The target is a nitroreductase from Actinomycetes.

Target sequence: MASTLDVARRQTGTLQRVPVNVLEFAGNRYVVSMRGQTHWVRNLRTAERCTIRRRGRRQAYLAVELSEEQRSHIVAVYRDRWQVQRFFDQMPSSTDHPAFRLDPVENGGSHKSH

Starting minibinder sequence: QPQLEGETEEQRIERVFYQIQDDVEAWLDREDEENGEDSDFDVDELRRFLLVEKGYSESDIRYWEKVMFEDN

This is the structural model for those sequences.
């Protein structure tokens, strides 16, 4: 079952849902853009929160965009984990690969069924 | 998805990966509108969509799934 990210669209408030790899590294969770400053990246910057859906579970997160130093480190780990260097070679600018740390919101992991 | 003239196999794989990504994003939006927030998508339905309706090869679909679904 794939992970997907839900984030509010900055212009309408409706949810955008996209497939994502969530990197778990050193006790934290991260998402990285492979394809530039996409709509989900811009939406996540504005909303500063998202929900990750996986295997019938929903977890809400606060999203903190990484500094350039943190970003470059996490991007390297991400590329190695999924063996996706080729995609990053096609878009070599560092501004093409924003990254966010996802910090869990306490009630999101135990939210009752609707 | 055939290679374009002058394209390497690696370049073809990347191009098709992003085509699949775009189609999956659109498919997920339609699923949410029809089924609401409590739906998990069915991986078999997504695979059938990609294979049958969009015509991607099994190997390209499997590569996309490897990148997006596997824990490494």
């Amino acid at each position: 079952m794939a992970s997907t990210l839900d984030v509010a669209r900055r212009q309408t408030g409706t949810l955008q849902r996209v497939p994502v790899n969530v990197l778990e590294f050193a006790g934290n969770r991260y998402v990285v853009s492979m394809r530039g400053q996409t709509h989900w990246v811009r939406n996540l910057r504005t909303a500063e929160r998202c929900t990750i859906r996986r295997r019938g579970r929903r977890q809400a997160y606060l999203a903190v965009e990484l500094s350039e130093e943190q970003r470059s480190h996490i991007v390297a780990v991400y590329r190695d984990r999924w063996q996706v260097q080729r995609f990053f070679d096609q878009m070599p600018s560092s501004t093409d690969h924003p990254a966010f740390r996802l910090d869990p919101v306490e009630n999101g992991g135990s939210h009752k069924s609707h | 998805q055939p290679q374009l003239e002058g394209e390497t196999e690696e370049q073809r794989i990347e191009r098709v990966f992003y085509q699949i990504q775009d189609d999956v994003e659109a498919w997920l939006d339609r699923e949410d509108e029809e089924n609401g927030e409590d739906s998990d998508f069915d991986v078999d339905e997504l695979r059938r969509f990609l294979l049958v309706e969009k015509g991607y090869s099994e190997s390209d679909i499997r590569y996309w799934e490897k990148v997006m679904f596997e824990d490494n």

All structures and binding changes described here are computed by a model that evaluates predicted interfaces; none is measured.

## Variant F69H

F69H, in the binder's C-terminal loop, leaves predicted binding about the same. Phe69 rests against the target's Ala2, whereas histidine lies against neighbouring Met1 and hydrogen-bonds to its backbone. The exchange appears to be an even one, and the starting design is kept.

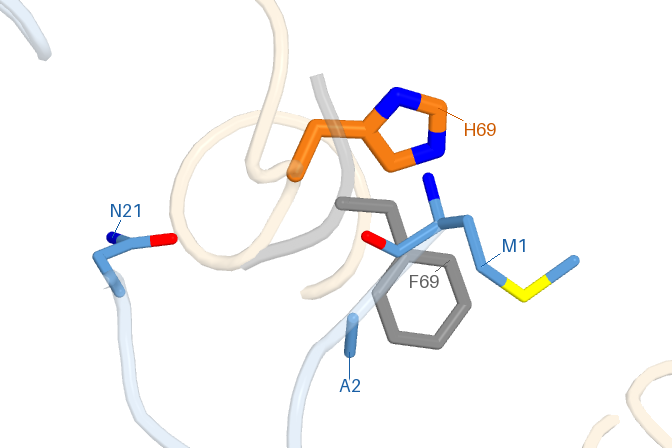
F69H beside target Met1, Ala2 and Asn21, with the old side chain in gray, the new one in orange and target residues in blue. In every panel, a dashed line is a polar contact in that particular model; a bond that most other predictions lack is treated as absent in the text.

## Variant V67R

With V67R, in the binder's third helix, predicted binding is weaker. Val67 contacts the target's Val84 and forms a backbone hydrogen bond with its Asn21. The variant cannot be placed reliably, so arginine's contacts are unknown, but a long, charged side chain may fit poorly where a compact, nonpolar one sat. Valine stays.

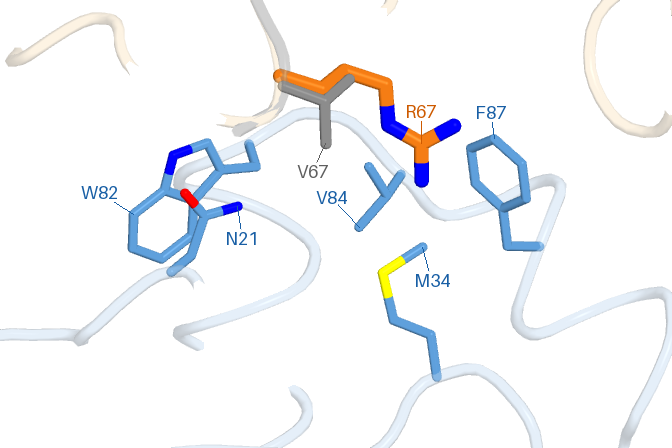
V67R laid onto the earlier design's pose, near target Asn21, Trp82 and Val84.

## Variant D32M

Computed binding goes up sharply with D32M, in the first helix. Asp32 forms salt bridges with the target's Arg17 and Arg53, but also lies near its negatively charged Asp6. Methionine instead nestles against target Leu15 and Arg17. In the adjoining binder loop, Glu37 gains contact with Leu15, Glu37 and Ser39 gain backbone hydrogen bonds with Arg17, and Asp40 loses its bond to the backbone of target Gly56.

Nonpolar contact, relief of charge repulsion and the loop's adjustment probably together outweigh the lost salt bridges. This variant becomes the best design so far.

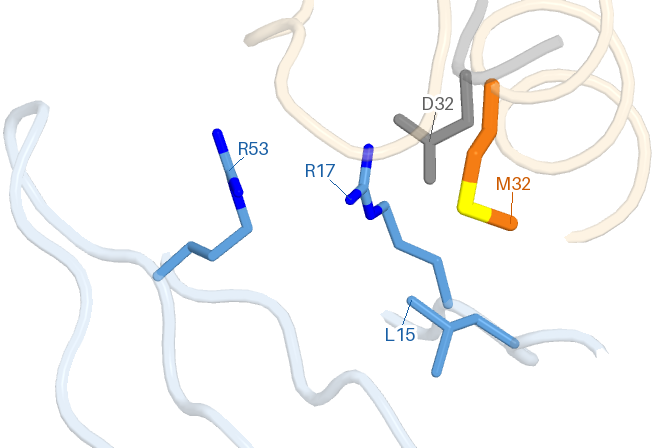
D32M with target Leu15, Arg17 and Arg53.

## Variant E10L

E10L, early in the first helix, makes little difference to predicted binding. Glu10 only grazes the target's Arg86, while leucine settles against it. The closer contact brings no evident benefit, and the replacement is not carried forward.

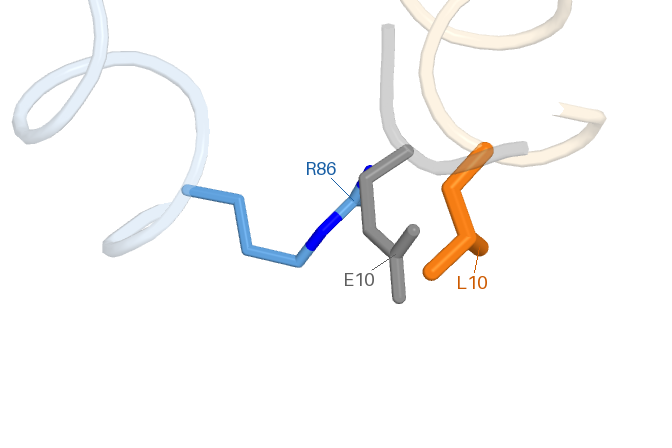
E10L beside target Arg86.

## Variant Y18L

Y18L, in the first helix, is predicted to destabilize the complex. Tyr18 lies against both Arg35 and Phe87 of the target. Leucine keeps the Arg35 contact and adds a backbone hydrogen bond there, but no longer reaches Phe87. Losing the aromatic contact seems to cost more than is gained, even with a new hydrogen bond from binder Tyr63 to target Arg86. Tyr18 is retained.

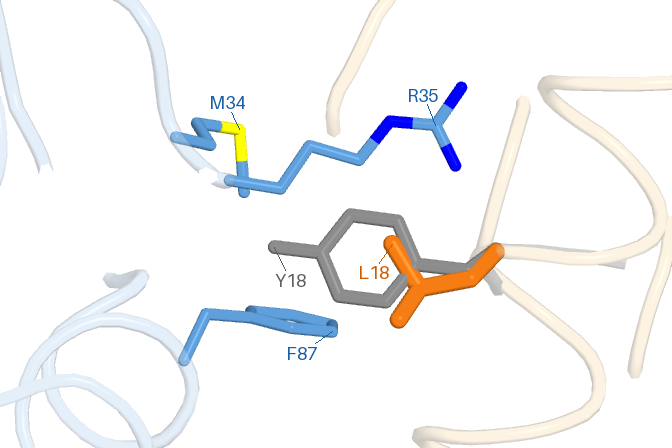
Y18L with target Met34, Arg35 and Phe87.

## Variant D38Y

Predicted binding is much weaker with D38Y, in the loop after the first helix. Asp38 forms a salt bridge with the target's Arg58 and backbone hydrogen bonds with its Arg53 and Arg58. No dependable arrangement emerges for the tyrosine variant. A bulky, neutral ring cannot replace the charge pairing and may also disturb the loop, so aspartate stays.

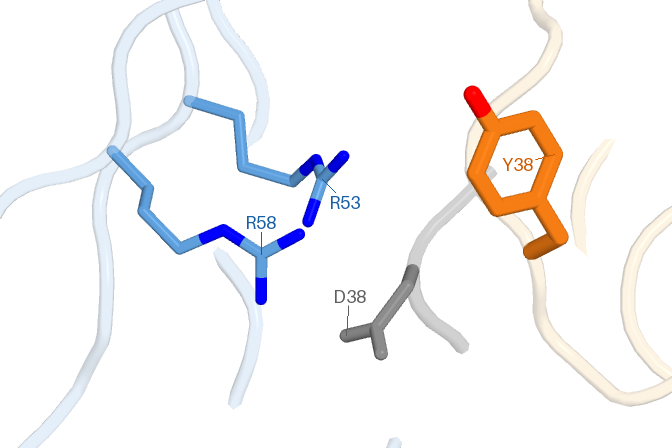
D38Y laid onto the earlier design's pose, beside target Arg53 and Arg58.

## Variant Y63R

Computed binding holds roughly steady with Y63R, in the third helix. Tyrosine's contact with target Phe87 disappears, and arginine brings a positive charge close to target Arg86. Both look unfavorable, though a new contact between binder Glu25 and target Pro19 may compensate. The replacement is not kept.

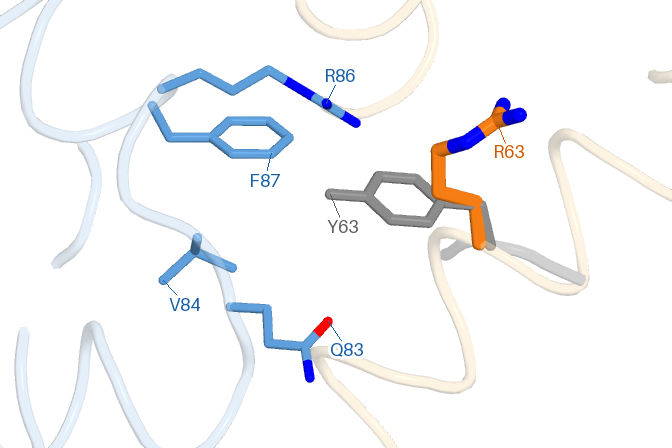
Y63R near target Gln83, Val84, Arg86 and Phe87.

## Variant E14I

E14I, in the first helix, is predicted to stabilize the complex. In the best design so far, Glu14 contacts only Phe87 of the target; isoleucine spans Arg86, Phe87 and Gln90. A branched hydrocarbon plausibly suits the aromatic ring and the carbon stems of the polar side chains on this target helix.

Gains elsewhere may contribute: binder Glu25 forms a salt bridge with target Arg35, binder Val43 meets target Met1, and binder Tyr63 hydrogen-bonds to target Arg86. E14I is carried forward with D32M.

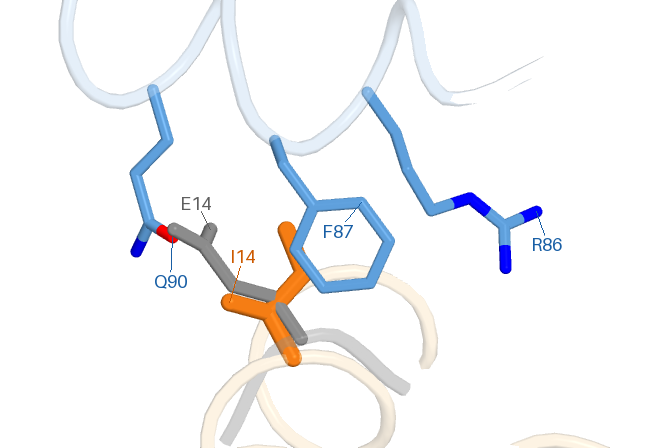
E14I with target Arg86, Phe87 and Gln90.

## Variant D29N

D29N, in the first helix, leaves computed binding essentially unchanged. Aspartate's salt bridge with target Arg9 gives way to contact with target Arg17 and a hydrogen bond to its backbone. The Glu25 salt bridge and Val43 contact just gained are lost, as is binder Asp38's backbone hydrogen bond with target Arg58. Gains and losses apparently balance, and Asp29 remains.

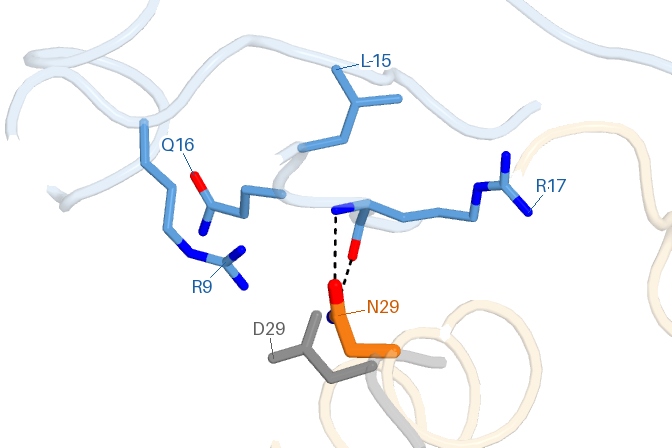
D29N near target Arg9, Leu15, Gln16 and Arg17.

## Variant E25I

Predicted binding is no stronger or weaker with E25I, also in the first helix. Either side chain touches the target's Val18, but isoleucine cannot form the salt bridge with its Arg35. Binder Leu28 also loses contact with target Pro19, and binder Glu37 and Asp38 lose backbone hydrogen bonds with target Arg53 and Arg58, respectively. The contacts do not explain why this costs so little. Glu25 stays.

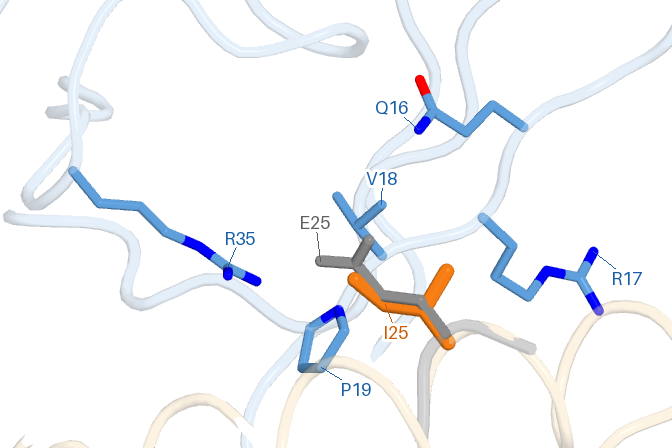
E25I near target Val18, Pro19 and Arg35.

## Variant E70P

With E70P, in the C-terminal loop, predicted binding is stronger. Glu70 makes a backbone hydrogen bond with the target's Trp82. Proline instead sits against target Asn21 and Trp82, and its backbone hydrogen-bonds to that of target Met1. Its ring restricts backbone motion and may hold the tail in a shape suited to this surface.

Binder Phe69 gains contact with target Pro19 as binder Leu28 loses it. Binder Val43 leaves Met1, and binder Asp71 loses its salt bridge with target Arg54. E70P joins the best design so far.

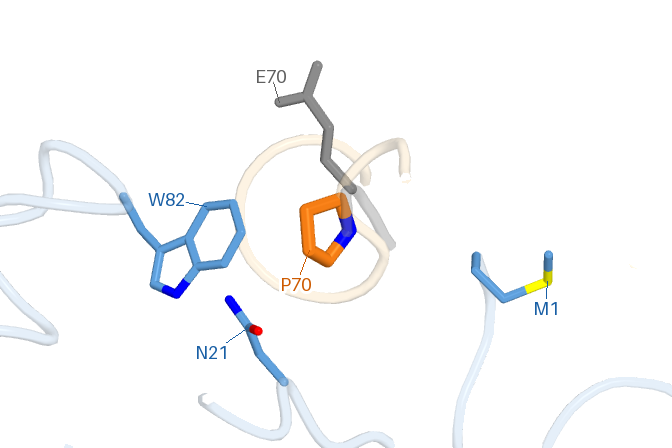
E70P with target Met1, Asn21 and Trp82.

## Variant N72Q

N72Q, at the binder's C-terminus, has little effect on computed binding. Asn72 leans on the target's Met1, while the longer glutamine only brushes its Asn21, Val22, Arg54 and Trp82. The terminal contact therefore seems to contribute little. Asparagine is kept.

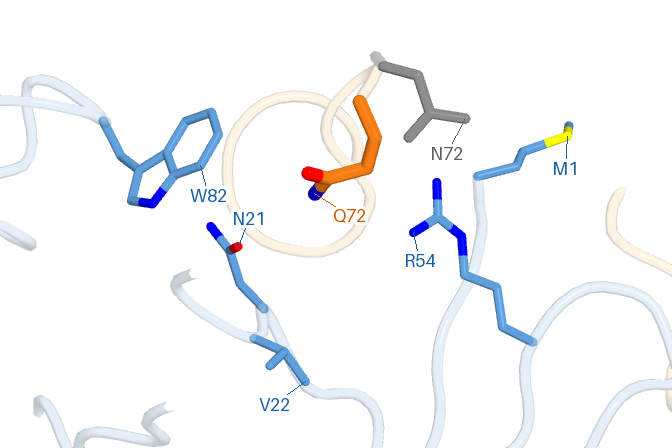
N72Q near target Met1, Asn21, Val22, Arg54 and Trp82.

## Variant W64M

Computed binding goes down with W64M, in the third helix. Trp64 lies against the target's Pro19, whereas methionine finds no lasting partner. Binder Pro70 also loses its backbone bond with target Met1, although binder Gln21 gains a hydrogen bond to target Arg35. A broad aromatic face often pairs well with a proline ring, and a flexible chain is probably a poor substitute. Tryptophan stays.

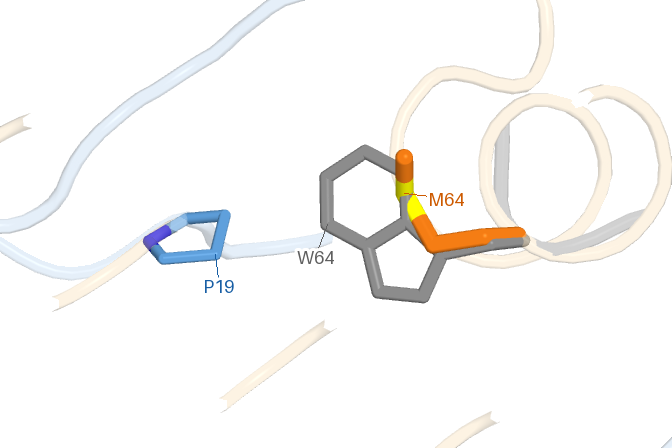
W64M beside target Pro19.

## Variant Q21L

Q21L, in the first helix, is predicted neither to stabilize nor to destabilize the complex appreciably. Gln21 skims the target's Pro19 and Arg35, and leucine makes fuller contact with both. As with E10L, added nonpolar contact alone appears insufficient, and the replacement is set aside.

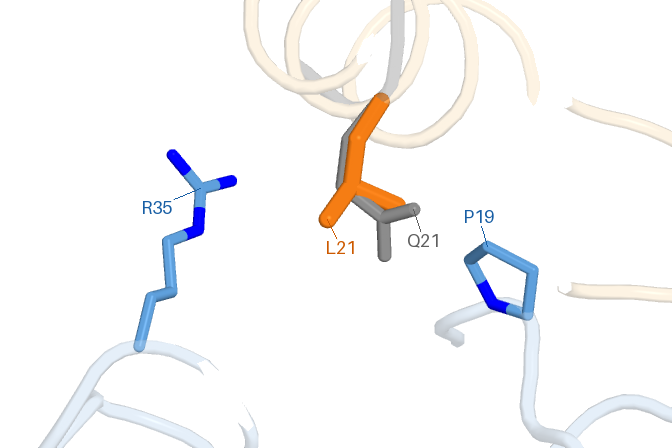
Q21L with target Pro19 and Arg35.

## Variant Y63L

Predicted binding stays about level with Y63L, in the third helix. Tyr63 hydrogen-bonds to the target's Arg86 and rests on its Phe87; leucine loses the bond and scarcely reaches the ring. Binder Ile13 also parts from Arg86, while binder Val67 gains contact with target Met34. Together with Y63R, this suggests a tolerant position. Tyr63 remains.

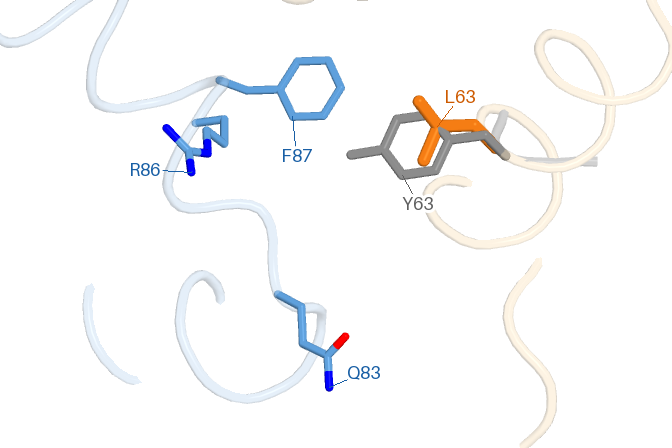
Y63L near target Gln83, Arg86 and Phe87.

## Variant I14V

I14V shortens a first-helix side chain with no appreciable change in computed binding. Valine preserves the contacts with target Arg86, Phe87 and Gln90. Binder Glu10 adds a backbone hydrogen bond with Gln90, and binder Tyr63 settles against Arg86. Either branched, nonpolar residue seems adequate, and isoleucine is retained.

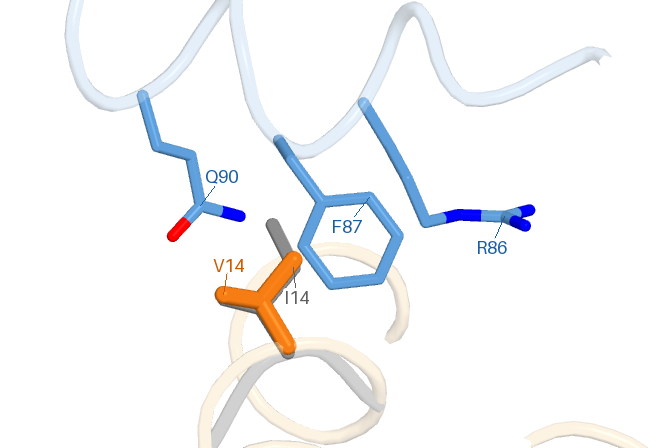
I14V with target Arg86, Phe87 and Gln90.

## Variant Y18F

With Y18F, in the first helix, predicted binding is much the same. Phenylalanine keeps tyrosine's contacts with target Arg35 and Phe87 and adds target Met34 and Met91, while binder Tyr63 comes to lie against target Arg86. Set beside Y18L, this suggests that the ring matters and the hydroxyl is dispensable. The replacement is not adopted.

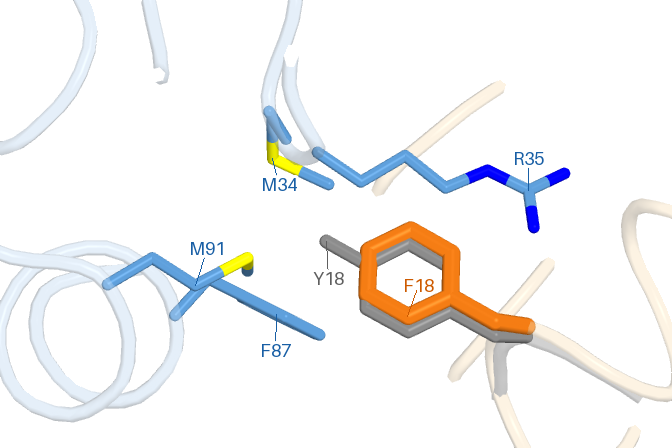
Y18F with target Met34, Arg35, Phe87 and Met91.

## What the predictions favor

The best design overall carries E14I/D32M/E70P. Its interface is modelled with confidence, and its predicted binding is much stronger than that of the starting design.

Final sequence: QPQLEGETEEQRIIRVFYQIQDDVEAWLDREMEENGEDSDFDVDELRRFLLVEKGYSESDIRYWEKVMFPDN

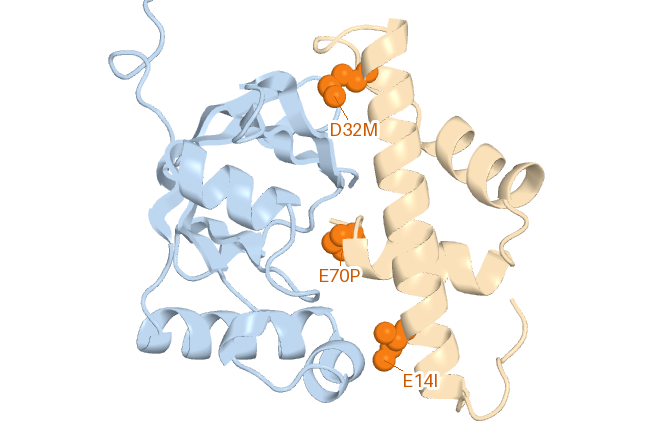
The whole final complex, with the target in pale blue, the binder in pale orange and the side chains of E14I/D32M/E70P as orange spheres.

Although this site is rich in arginine, the predictions favor nonpolar residues over acidic ones at three binder positions. Methionine at 32, against target Leu15 and Arg17, gives the largest gain. Isoleucine or valine at 14 suits the target helix around Phe87, and proline at 70 fits beside target Asn21 and Trp82.

They also favor keeping an aromatic ring at binder position 18 against target Phe87, tryptophan at 64 against target Pro19, compact valine at 67 beside target Val84, and aspartate at 38 paired with target Arg58. Binder positions 10, 21, 25, 29, 63, 69 and 72 tolerate the replacements tried without benefit, so an extra contact is no assurance of stronger predicted binding. On these predictions, the changes to avoid are trading the rings at 18 or 64 for nonaromatic chains, placing a long, charged residue at 67 and, above all, replacing Asp38 with a bulky, neutral ring.